Client: The target is a putative enzyme related to lactoylglutathione lyase, from Micrococcaceae: MKIDQAHVLVNDQDAAKAFYTEVLGFEVETDFASGDFRWLALRAPGPDAGAALVLGRAEGAAVAFQNETRLAGMPAFVLTLTGGHEEFERIRARGAEVISEPQQQEYGGTDALINDTVGNIICLHQD

The starting binder is an antibody Fv: VH: EVQLVQSGAEVKKPGESLKISCKGSGYTFTDYAIGWVRQMPGKGLEWMGYIIPLVSVSRYSEKFKVQVTISADKSISTAYLQWSSLKASDTAMYYCARLGPLSQGNGSLYVWGQGTLVTVSS VL: DIVMTQTPLSLSVTPGQPASISCRSSQSLLVPHMPTQLHWYLQKPGQSPQLLIYEVSNRFSGVPDRFSGSGSGTDFTLKISRVEAEDVGVYYCMQSLFLRGTFGQGTKVEIK

Predicted structure:
Amino acid sequence: MKIDQAHVLVNDQDAAKAFYTEVLGFEVETDFASGDFRWLALRAPGPDAGAALVLGRAEGAAVAFQNETRLAGMPAFVLTLTGGHEEFERIRARGAEVISEPQQQEYGGTDALINDTVGNIICLHQD
Amino acid sequence: EVQLVQSGAEVKKPGESLKISCKGSGYTFTDYAIGWVRQMPGKGLEWMGYIIPLVSVSRYSEKFKVQVTISADKSISTAYLQWSSLKASDTAMYYCARLGPLSQGNGSLYVWGQGTLVTVSS
Amino acid sequence: DIVMTQTPLSLSVTPGQPASISCRSSQSLLVPHMPTQLHWYLQKPGQSPQLLIYEVSNRFSGVPDRFSGSGSGTDFTLKISRVEAEDVGVYYCMQSLFLRGTFGQGTKVEIK
């Protein structure tokens, strides 16, 4: 079995779409809006793309949850950068705010943390 | 200049209520969490809990969970620590401290208030 | 709760000499893809505590480079390469994993 779709909370769907497409290079799978409702699903590029991320607007208790988990340093999700360190530097050059620089980890690989500007920490992992 | 200014020293009797304050200035109050730390006379530091004023969420260490209330009024950039019924064992110095920015995911205590001495004696 | 144990509990140092303080957690602070939430504070006599090191090894702004932090998992160390008179006070480690913080007992550093 594999995960085909997962949900990520964002505090601004327009800003999220811009960051995920322009900085991270994700592609829009679905962008449907009706009234105050919006279904925004994005996927990493290429043939080995994993699950789609549905970027849902945080409201009510979800805002509290998003802020508390971020304060705790919990990444909303982890991206493996198949292009290695050069891909990380391209993401930085496109405007990603780096919270933690790439550092080798005891559990293997190299991790960096970035701010997605819409309420999340994202871990950028290199094998 | 980033500052946390706490209310003045208190002398109380057992059973009385108390609310002490911590006013933040020189920064956007709702961008940060505020923690509370107790120091009993001659003893080390004890973590009590924190509040995220932006969303009015308070969390407590197990030891203090029913002993105190942590709250905030974001309209005046002020956090509070409150007892409904003081005990002699509540005699201590109480510090407020600002955690790192919410956006950085850092639970360290970045900026500290000057402390509020609370003395509870019969 | 995660118990933090500091050693030694007191330390008397000749000025200009190094000092080392150990901090051990009762459980590993390592969570994959999260920064290790281990911090160091100094409380000088008659003062509020002040942050020295956050997330194991990062010096806080204005902290002299004679202070360094290291460690992983359950074992962490604060080192002072050359102790100065202004470094006297009580040093505390603190873990804040999942925002469920606890402090070590403190290490009193004095000049001999």
């Amino acid at each position: 079995m594999k995960i085909d779709q997962a949900h990520v909370l964002v505090n601004d769907q327009d800003a999220a779409k811009a960051f995920y497409t322009e900085v991270l290079g994700f592609e829009v799978e679905t962008d449907f809006a009706s009234g105050d409702f919006r279904w925004l699903a994005l996927r990493a590029p290429g043939p080995d793309a994993g699950a789609a991320l549905v970027l849902g607007r945080a409201e009510g208790a979800a805002v509290a949850f998003q802020n508390e988990t971020r304060l705790a340093g919990m990444p909303a999700f982890v991206l493996t950068l198949t292009g290695g360190h050069e891909e990380f530097e391209r993401i930085r050059a496109r405007g990603a705010e780096v919270i933690s620089e790439p550092q080798q980890q005891e559990y293997g690989g190299t991790d960096a943390l970035i701010n997605d500007t819409v309420g999340n920490i994202i871990c950028l992992h290199q094998d | 200049e980033v500052q946390l200014v706490q209310s003045g020293a208190e002398v109380k009797k057992p059973g009385e209520s108390l609310k002490i304050s911590c006013k933040g200035s020189g920064y956007t109050f709702t961008d940060y969490a505020i923690g509370w730390v107790r120091q009993m006379p001659g003893k080390g530091l004890e973590w009590m809990g924190y509040i995220i004023p932006l969303v009015s969420v308070s969390r407590y260490s197990e030891k203090f969970k029913v002993q105190v209330t942590i709250s905030a009024d974001k309209s005046i950039s002020t956090a509070y620590l409150q007892w409904s019924s003081l005990k002699a064992s509540d005699t201590a110095m109480y510090y407020c401290a600002r955690l790192g920015p919410l956006s950085q995911g850092n639970g360290s205590l970045y900026v500290w208030g000057q402390g509020t001495l609370v003395t509870v004696s019969s | 709760d995660i118990v933090m144990t500091q050693t030694p509990l007191s330390l008397s140092v000749t000025p200009g000499q190094p000092a080392s303080i150990s901090c051990r957690s009762s459980q590993s602070l390592l969570v994959p893809h999260m920064p290790t939430q281990l911090h160091w504070y100094l409380q000088k006599p008659g003062q509020s505590p002040q942050l020295l090191i956050y997330e194991v090894s990062n010096r806080f702004s204005g902290v002299p480079d004679r202070f360094s932090g290291s460690g992983s998992g359950t074992d962490f160390t604060l080192k002072i390469s050359r102790v100065e008179a202004e470094d006297v006070g009580v040093y505390y480690c603190m873990q804040s994993l999942f925002l469920r913080g606890t402090f070590g007992q403190g290490t009193k550093v004095e000049i001999k």

Where do they meet?

Consultant: The site includes a target helix carrying Val63, Ala64, Glu68, Arg70, Leu71 and Ala72, loop residues such as Met74 and Tyr107, and neighbouring strands. The heavy chain, HC, mainly covers the helix, while the light chain, LC, reaches the loops and strands. Binder residues carry HC or LC here, and all others are the target's. Numbering runs sequentially along each chain. All the structures and binding changes we discuss are computed predictions, not experimental observations.

Client: The first step is HC p.Gly105Leu, in CDR-H3. What happens?

Consultant: Predicted binding is much weaker, so the start remains the incumbent, our best design so far. HC Gly105 lies just within reach of Arg70 through Gly73 and of Ile121. With leucine, the complex cannot be placed reliably. Probably there is no room for the side chain, or the loop needs glycine's backbone freedom.

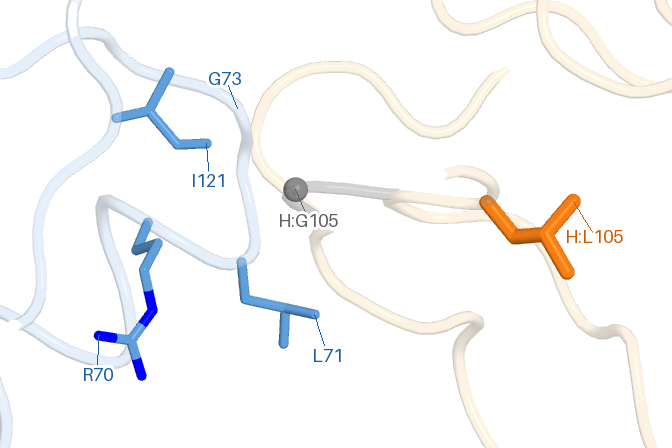
HC p.Gly105Leu laid onto the earlier pose near Arg70, Leu71, Gly73 and Ile121, with the old residue gray, the new one orange and the target blue. Throughout, dashed lines are the polar contacts of just the one model drawn; only those that persist from model to model count as bonds in the text.

Client: What about HC p.Leu99Val, in the same loop?

Consultant: It is expected to help, and this variant becomes the incumbent. Leucine rests against Leu71, whereas the shorter valine only grazes it. HC Leu102 gives up its contact with Leu71 and its backbone hydrogen bond to Arg70, and meets Ile99. HC Asn106 gains hydrogen bonds to the backbone of Arg70 and Leu71. The benefit may come from letting the whole loop settle differently.

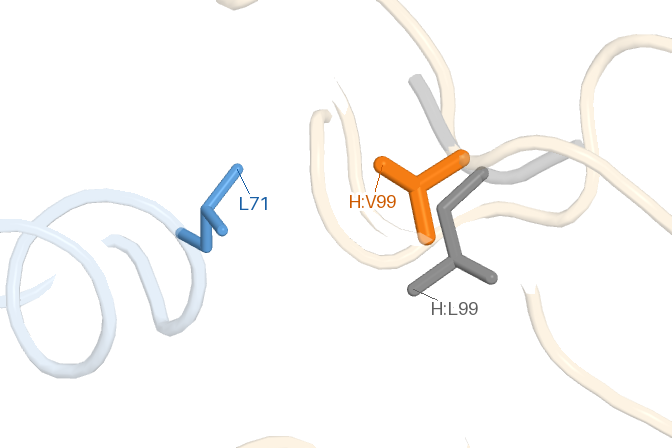
HC p.Leu99Val beside target Leu71.

Client: And HC p.Leu102Trp?

Consultant: Predicted binding is about the same, so leucine stays. It already lies against Ile99 and Ile121, and tryptophan extends that to Arg70 and Asn115. Elsewhere, LC Gln37 gains a hydrogen bond to the Ala72 backbone, while HC Asn106 trades its hydrogen bonds for contact with Gly73. Covering more surface does not automatically improve a design.

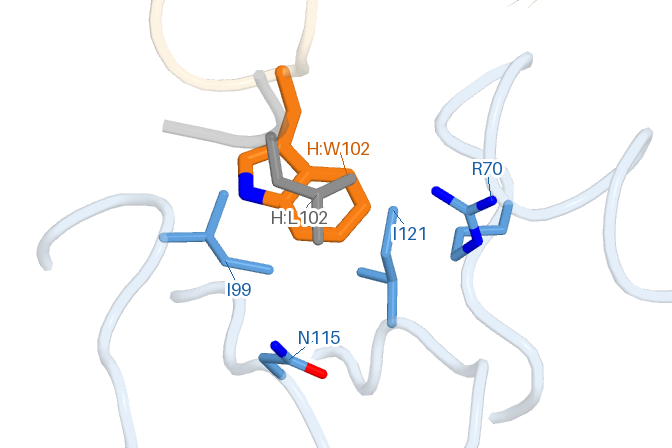
HC p.Leu102Trp with target Arg70, Ile99, Asn115 and Ile121.

Client: How does HC p.Asn106Leu fare?

Consultant: It is expected to make little difference, and is not kept. Leucine preserves asparagine's contact with Leu71, but its side chain cannot hydrogen-bond to the backbone of Arg70 and Leu71. Those bonds may be worth little overall, since polar groups must shed water to form them.

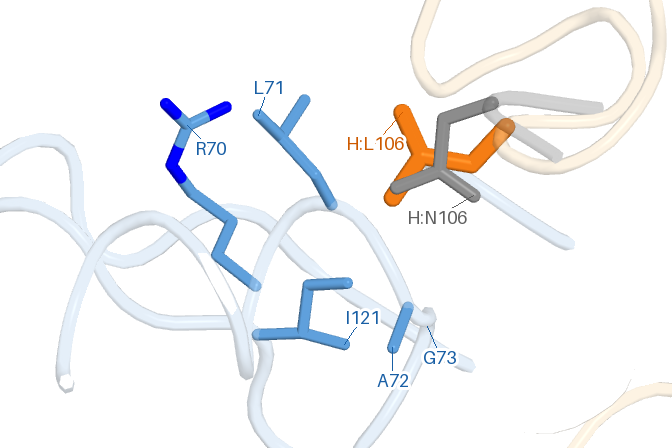
HC p.Asn106Leu with target Arg70 through Gly73 and Ile121.

Client: In CDR-H2, what does HC p.Val55Tyr do?

Consultant: It is expected to hurt badly, and the incumbent stands. Valine fits against Val63 and Ala64 on the helix. Tyrosine keeps Ala64 but leaves Val63 for Gly60, hydrogen-bonding to its backbone. HC Leu54 picks up Val63 and HC Leu102 meets Arg70, yet these gains do not compensate. I infer that this nonpolar patch suits a compact side chain.

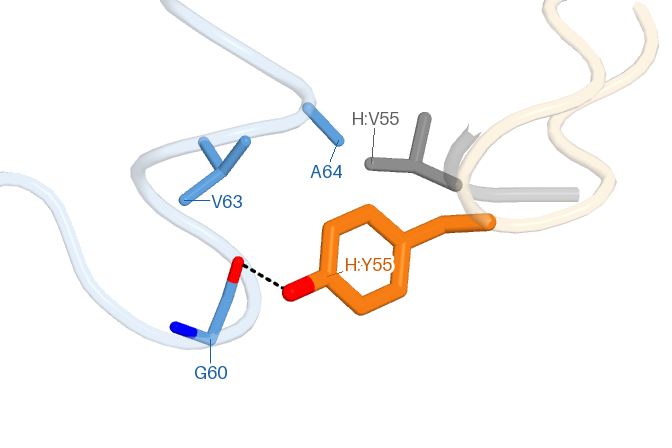
HC p.Val55Tyr with target Gly60, Val63 and Ala64.

Client: And LC p.Pro32Leu, in CDR-L1?

Consultant: Predicted binding is weaker, so proline stays. Either residue contacts Tyr107. HC Val57 gains contact with Ala64 and HC Asn106 loses its hydrogen bonds, but that loss is tolerated in earlier steps, so the contacts give no clear explanation. Proline's rigid ring may help hold the loop in shape.

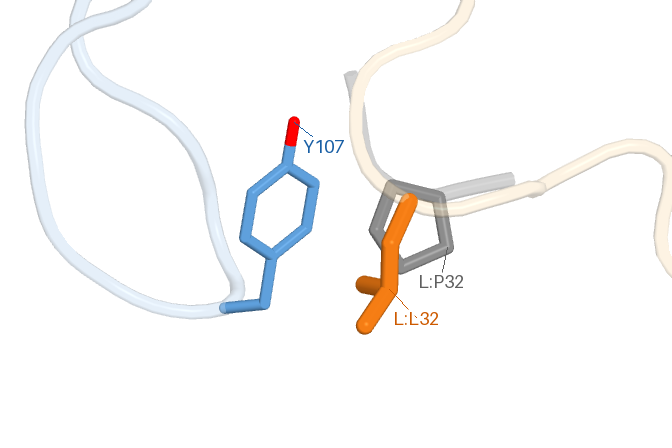
LC p.Pro32Leu beside target Tyr107.

Client: What comes of LC p.Leu30Arg, nearby?

Consultant: This mutation is expected to hurt and is dropped. Leucine leans on Tyr107, while arginine abandons it for a salt bridge with Glu106. A charge pair that competes with water probably cannot repay the lost nonpolar contact.

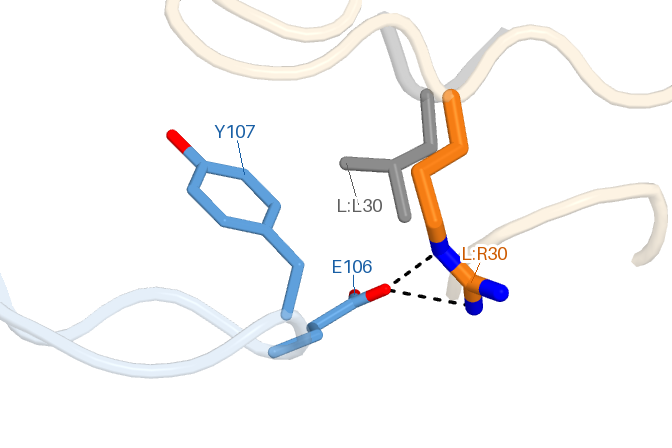
LC p.Leu30Arg with target Glu106 and Tyr107.

Client: Back in CDR-H3, what about HC p.Asn106Asp?

Consultant: Predicted binding is weaker, leaving the incumbent in place. Asparagine's contacts with Arg70 and Leu71 vanish, and aspartate finds no lasting partner, although HC Tyr50 gains packing against Glu68. Leucine also lacks the hydrogen bonds and is tolerated, so the likelier problem is a negative charge near backbone carbonyl oxygens.

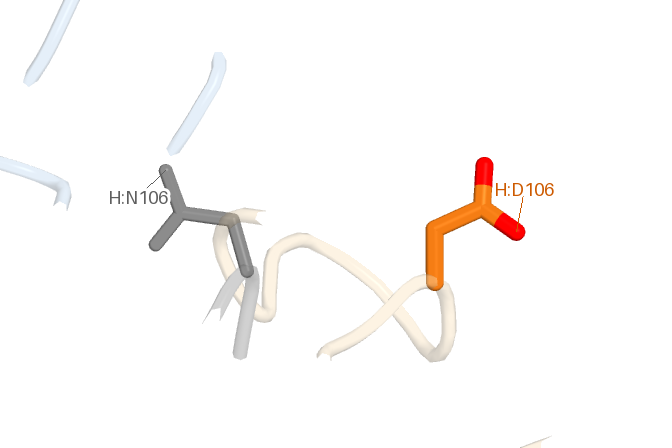
HC p.Asn106Asp, with the old binder laid onto the new pose and no target residue close enough to draw.

Client: How about HC p.Ala33Tyr, in CDR-H1?

Consultant: Predicted binding is far weaker, so alanine is retained. Its methyl group just brushes Leu71, and with tyrosine no trustworthy arrangement of the complex emerges. The ring may simply be too large for the space beside the helix.

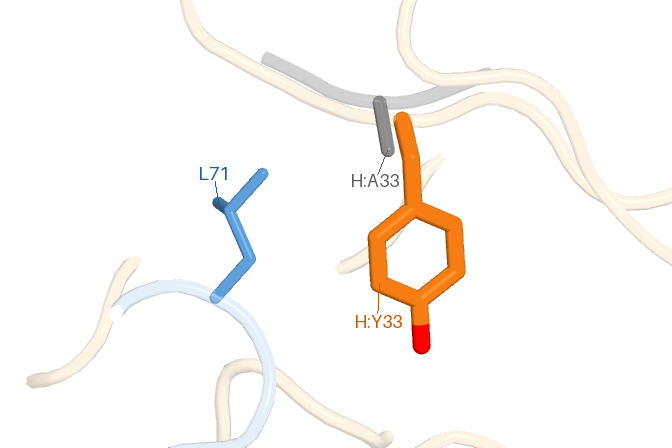
HC p.Ala33Tyr near target Leu71.

Client: What does LC p.Gln37Ile do in CDR-L1?

Consultant: It is expected to be neutral and is not carried forward. Glutamine and isoleucine each only skim Ala72, which suggests a peripheral position. HC Asn106 again exchanges its hydrogen bonds for contact with Gly73, at no apparent cost.

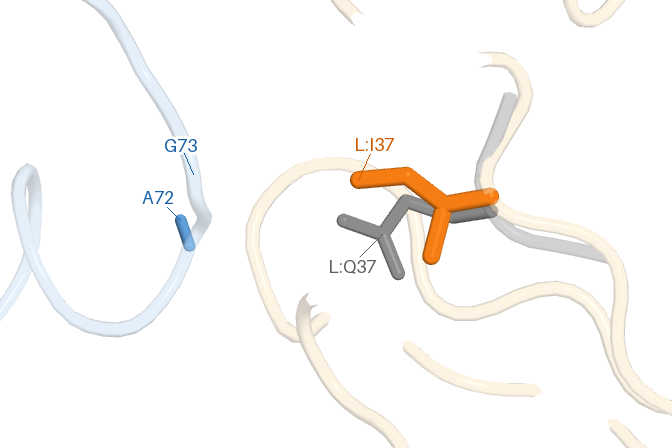
LC p.Gln37Ile with target Ala72 and Gly73.

Client: And LC p.His33Leu?

Consultant: It is expected to hurt severely, so histidine stays. Its ring sits against Val78, Cys123 and His125 on the strands and hydrogen-bonds to Asp111, and a backbone hydrogen bond links the residue to Tyr107. The leucine variant has no dependable modelled placement. A branched aliphatic group apparently cannot stand in for this flat, polar ring.

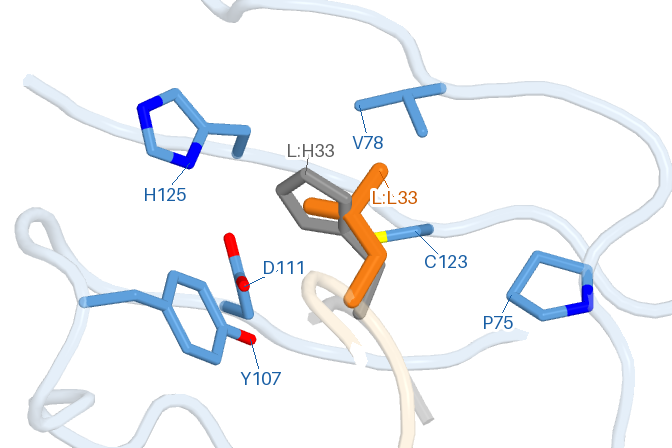
LC p.His33Leu with target Pro75, Val78, Tyr107, Asp111, Cys123 and His125.

Client: In that same loop, what about LC p.Pro35Lys?

Consultant: Predicted binding is stronger, and the mutation joins HC p.Leu99Val in the incumbent. Lysine keeps proline's contact with Leu113, plausibly through its hydrocarbon stem. HC Leu102 gains contact with Arg70, while HC Asn106 loses its hydrogen bond to that residue's backbone. These small shifts do not clearly explain the gain.

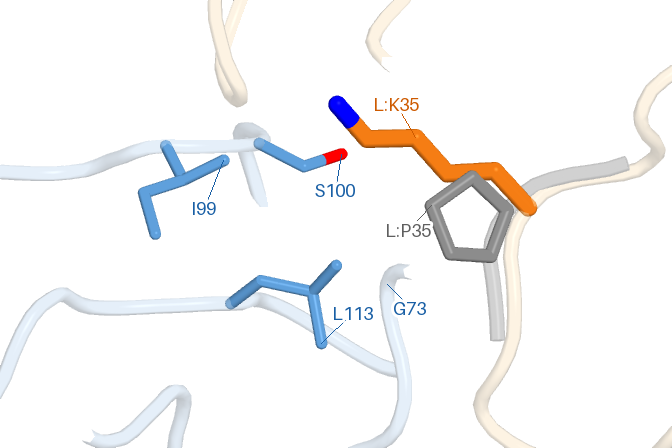
LC p.Pro35Lys with target Gly73, Ile99, Ser100 and Leu113.

Client: How does HC p.Asn106Ala compare with that incumbent?

Consultant: It is expected to help, and is carried forward too. Asparagine's remaining hydrogen bond, to the Leu71 backbone, gives way to a methyl group resting on Ala72. LC Lys35 now hydrogen-bonds to Ser100 and Gln103, while HC Leu102 leaves Ile99. A small, uncharged residue may let both chains seat better. The leucine and aspartate variants lack LC Lys35, however, so comparison with them is imperfect.

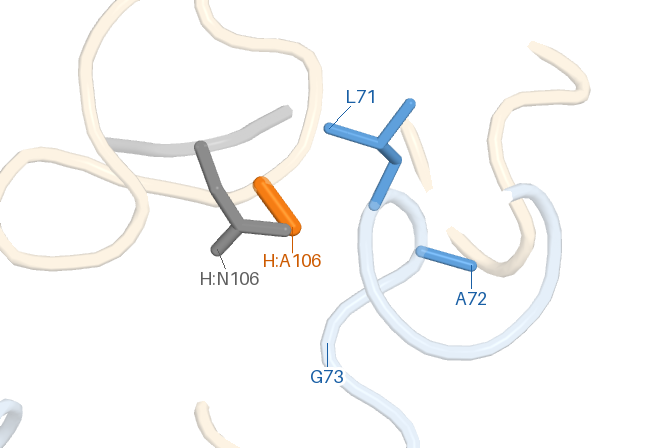
HC p.Asn106Ala with target Leu71, Ala72 and Gly73.

Client: What is the effect of HC p.Ser103Phe, in CDR-H3?

Consultant: Predicted binding is weaker, so serine remains. Despite its size, phenylalanine makes only the same glancing contact with Ile99. HC Tyr50 gains packing against Glu68 and HC Leu102 against Ile99, but LC Lys35 loses its bond to Ser100. That loss, or a greasy ring left without a partner, may be the cost.

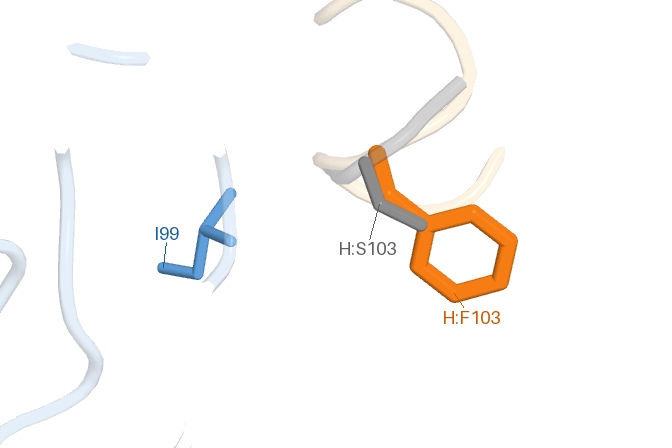
HC p.Ser103Phe beside target Ile99.

Client: And HC p.Ala33Val?

Consultant: Predicted binding is essentially unchanged, and the incumbent keeps alanine. Valine makes fuller contact with Leu71, and HC Val55 reaches Asn67, without net benefit. Taken with the tyrosine result, this suggests room for a little extra bulk but not a large ring.

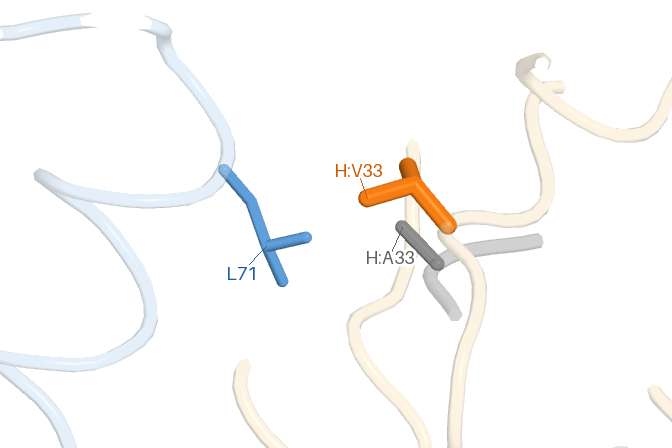
HC p.Ala33Val beside target Leu71.

Client: What about LC p.His33Tyr?

Consultant: It is expected neither to help nor to hurt, so histidine is kept. Tyrosine preserves the contacts with Val78, Cys123 and His125 and the backbone hydrogen bond to Tyr107. It loses the bond to Asp111 but adds packing against Tyr107. Given leucine's result, an aromatic ring seems to matter more here than that particular bond.

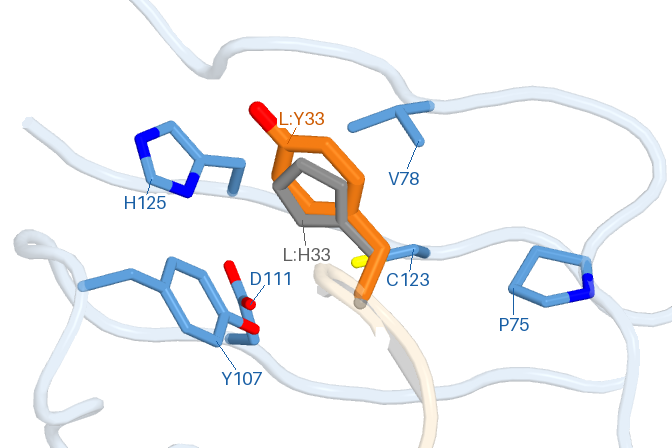
LC p.His33Tyr with target Pro75, Val78, Tyr107, Asp111, Cys123 and His125.

Client: Which design ranks highest overall?

Consultant: The one carrying HC p.Leu99Val + HC p.Asn106Ala + LC p.Pro35Lys. Its predicted binding is much stronger than the start's, and its interface is modelled with confidence.

Its sequence is: VH: EVQLVQSGAEVKKPGESLKISCKGSGYTFTDYAIGWVRQMPGKGLEWMGYIIPLVSVSRYSEKFKVQVTISADKSISTAYLQWSSLKASDTAMYYCARVGPLSQGAGSLYVWGQGTLVTVSS VL: DIVMTQTPLSLSVTPGQPASISCRSSQSLLVPHMKTQLHWYLQKPGQSPQLLIYEVSNRFSGVPDRFSGSGSGTDFTLKISRVEAEDVGVYYCMQSLFLRGTFGQGTKVEIK

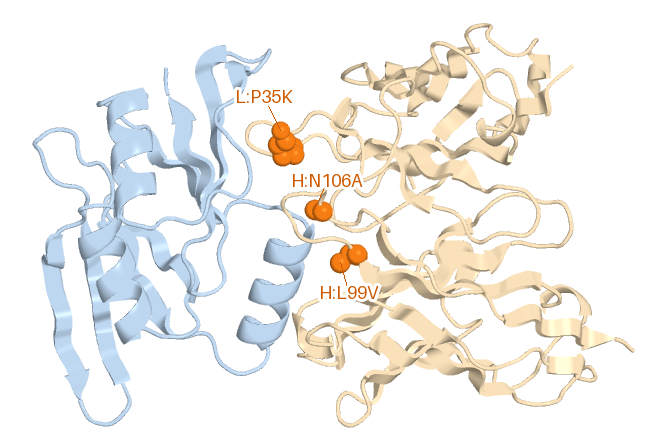
The whole final complex, with the target pale blue, the binder pale orange and the side chains that differ from the start as orange spheres.

Client: So what does this target want from a binder?

Consultant: Along the helix, the predictions favor compact nonpolar side chains: HC Val55 on Val63 and Ala64, HC Ala106 on Ala72, and valine over leucine at HC 99. HC Ile52, HC Leu102 and LC Leu99 surround Leu71, and HC Tyr50 and HC Arg59 give Glu68 polar partners, though of these only HC Leu102 is varied.

On the strands and loops, they favor an aromatic ring at LC 33, with LC Leu30 and LC Pro32 against Tyr107 and LC Lys35 within reach of Ser100 and Gln103. LC Met34 and LC Phe98, neither of them varied, cover Met74.

They argue against bulk in place of HC Gly105, large rings at HC 33, HC 55 and HC 103, a negative charge at HC 106, leucine at LC 32 or LC 33, and trading the nonpolar contact at LC 30 for a salt bridge.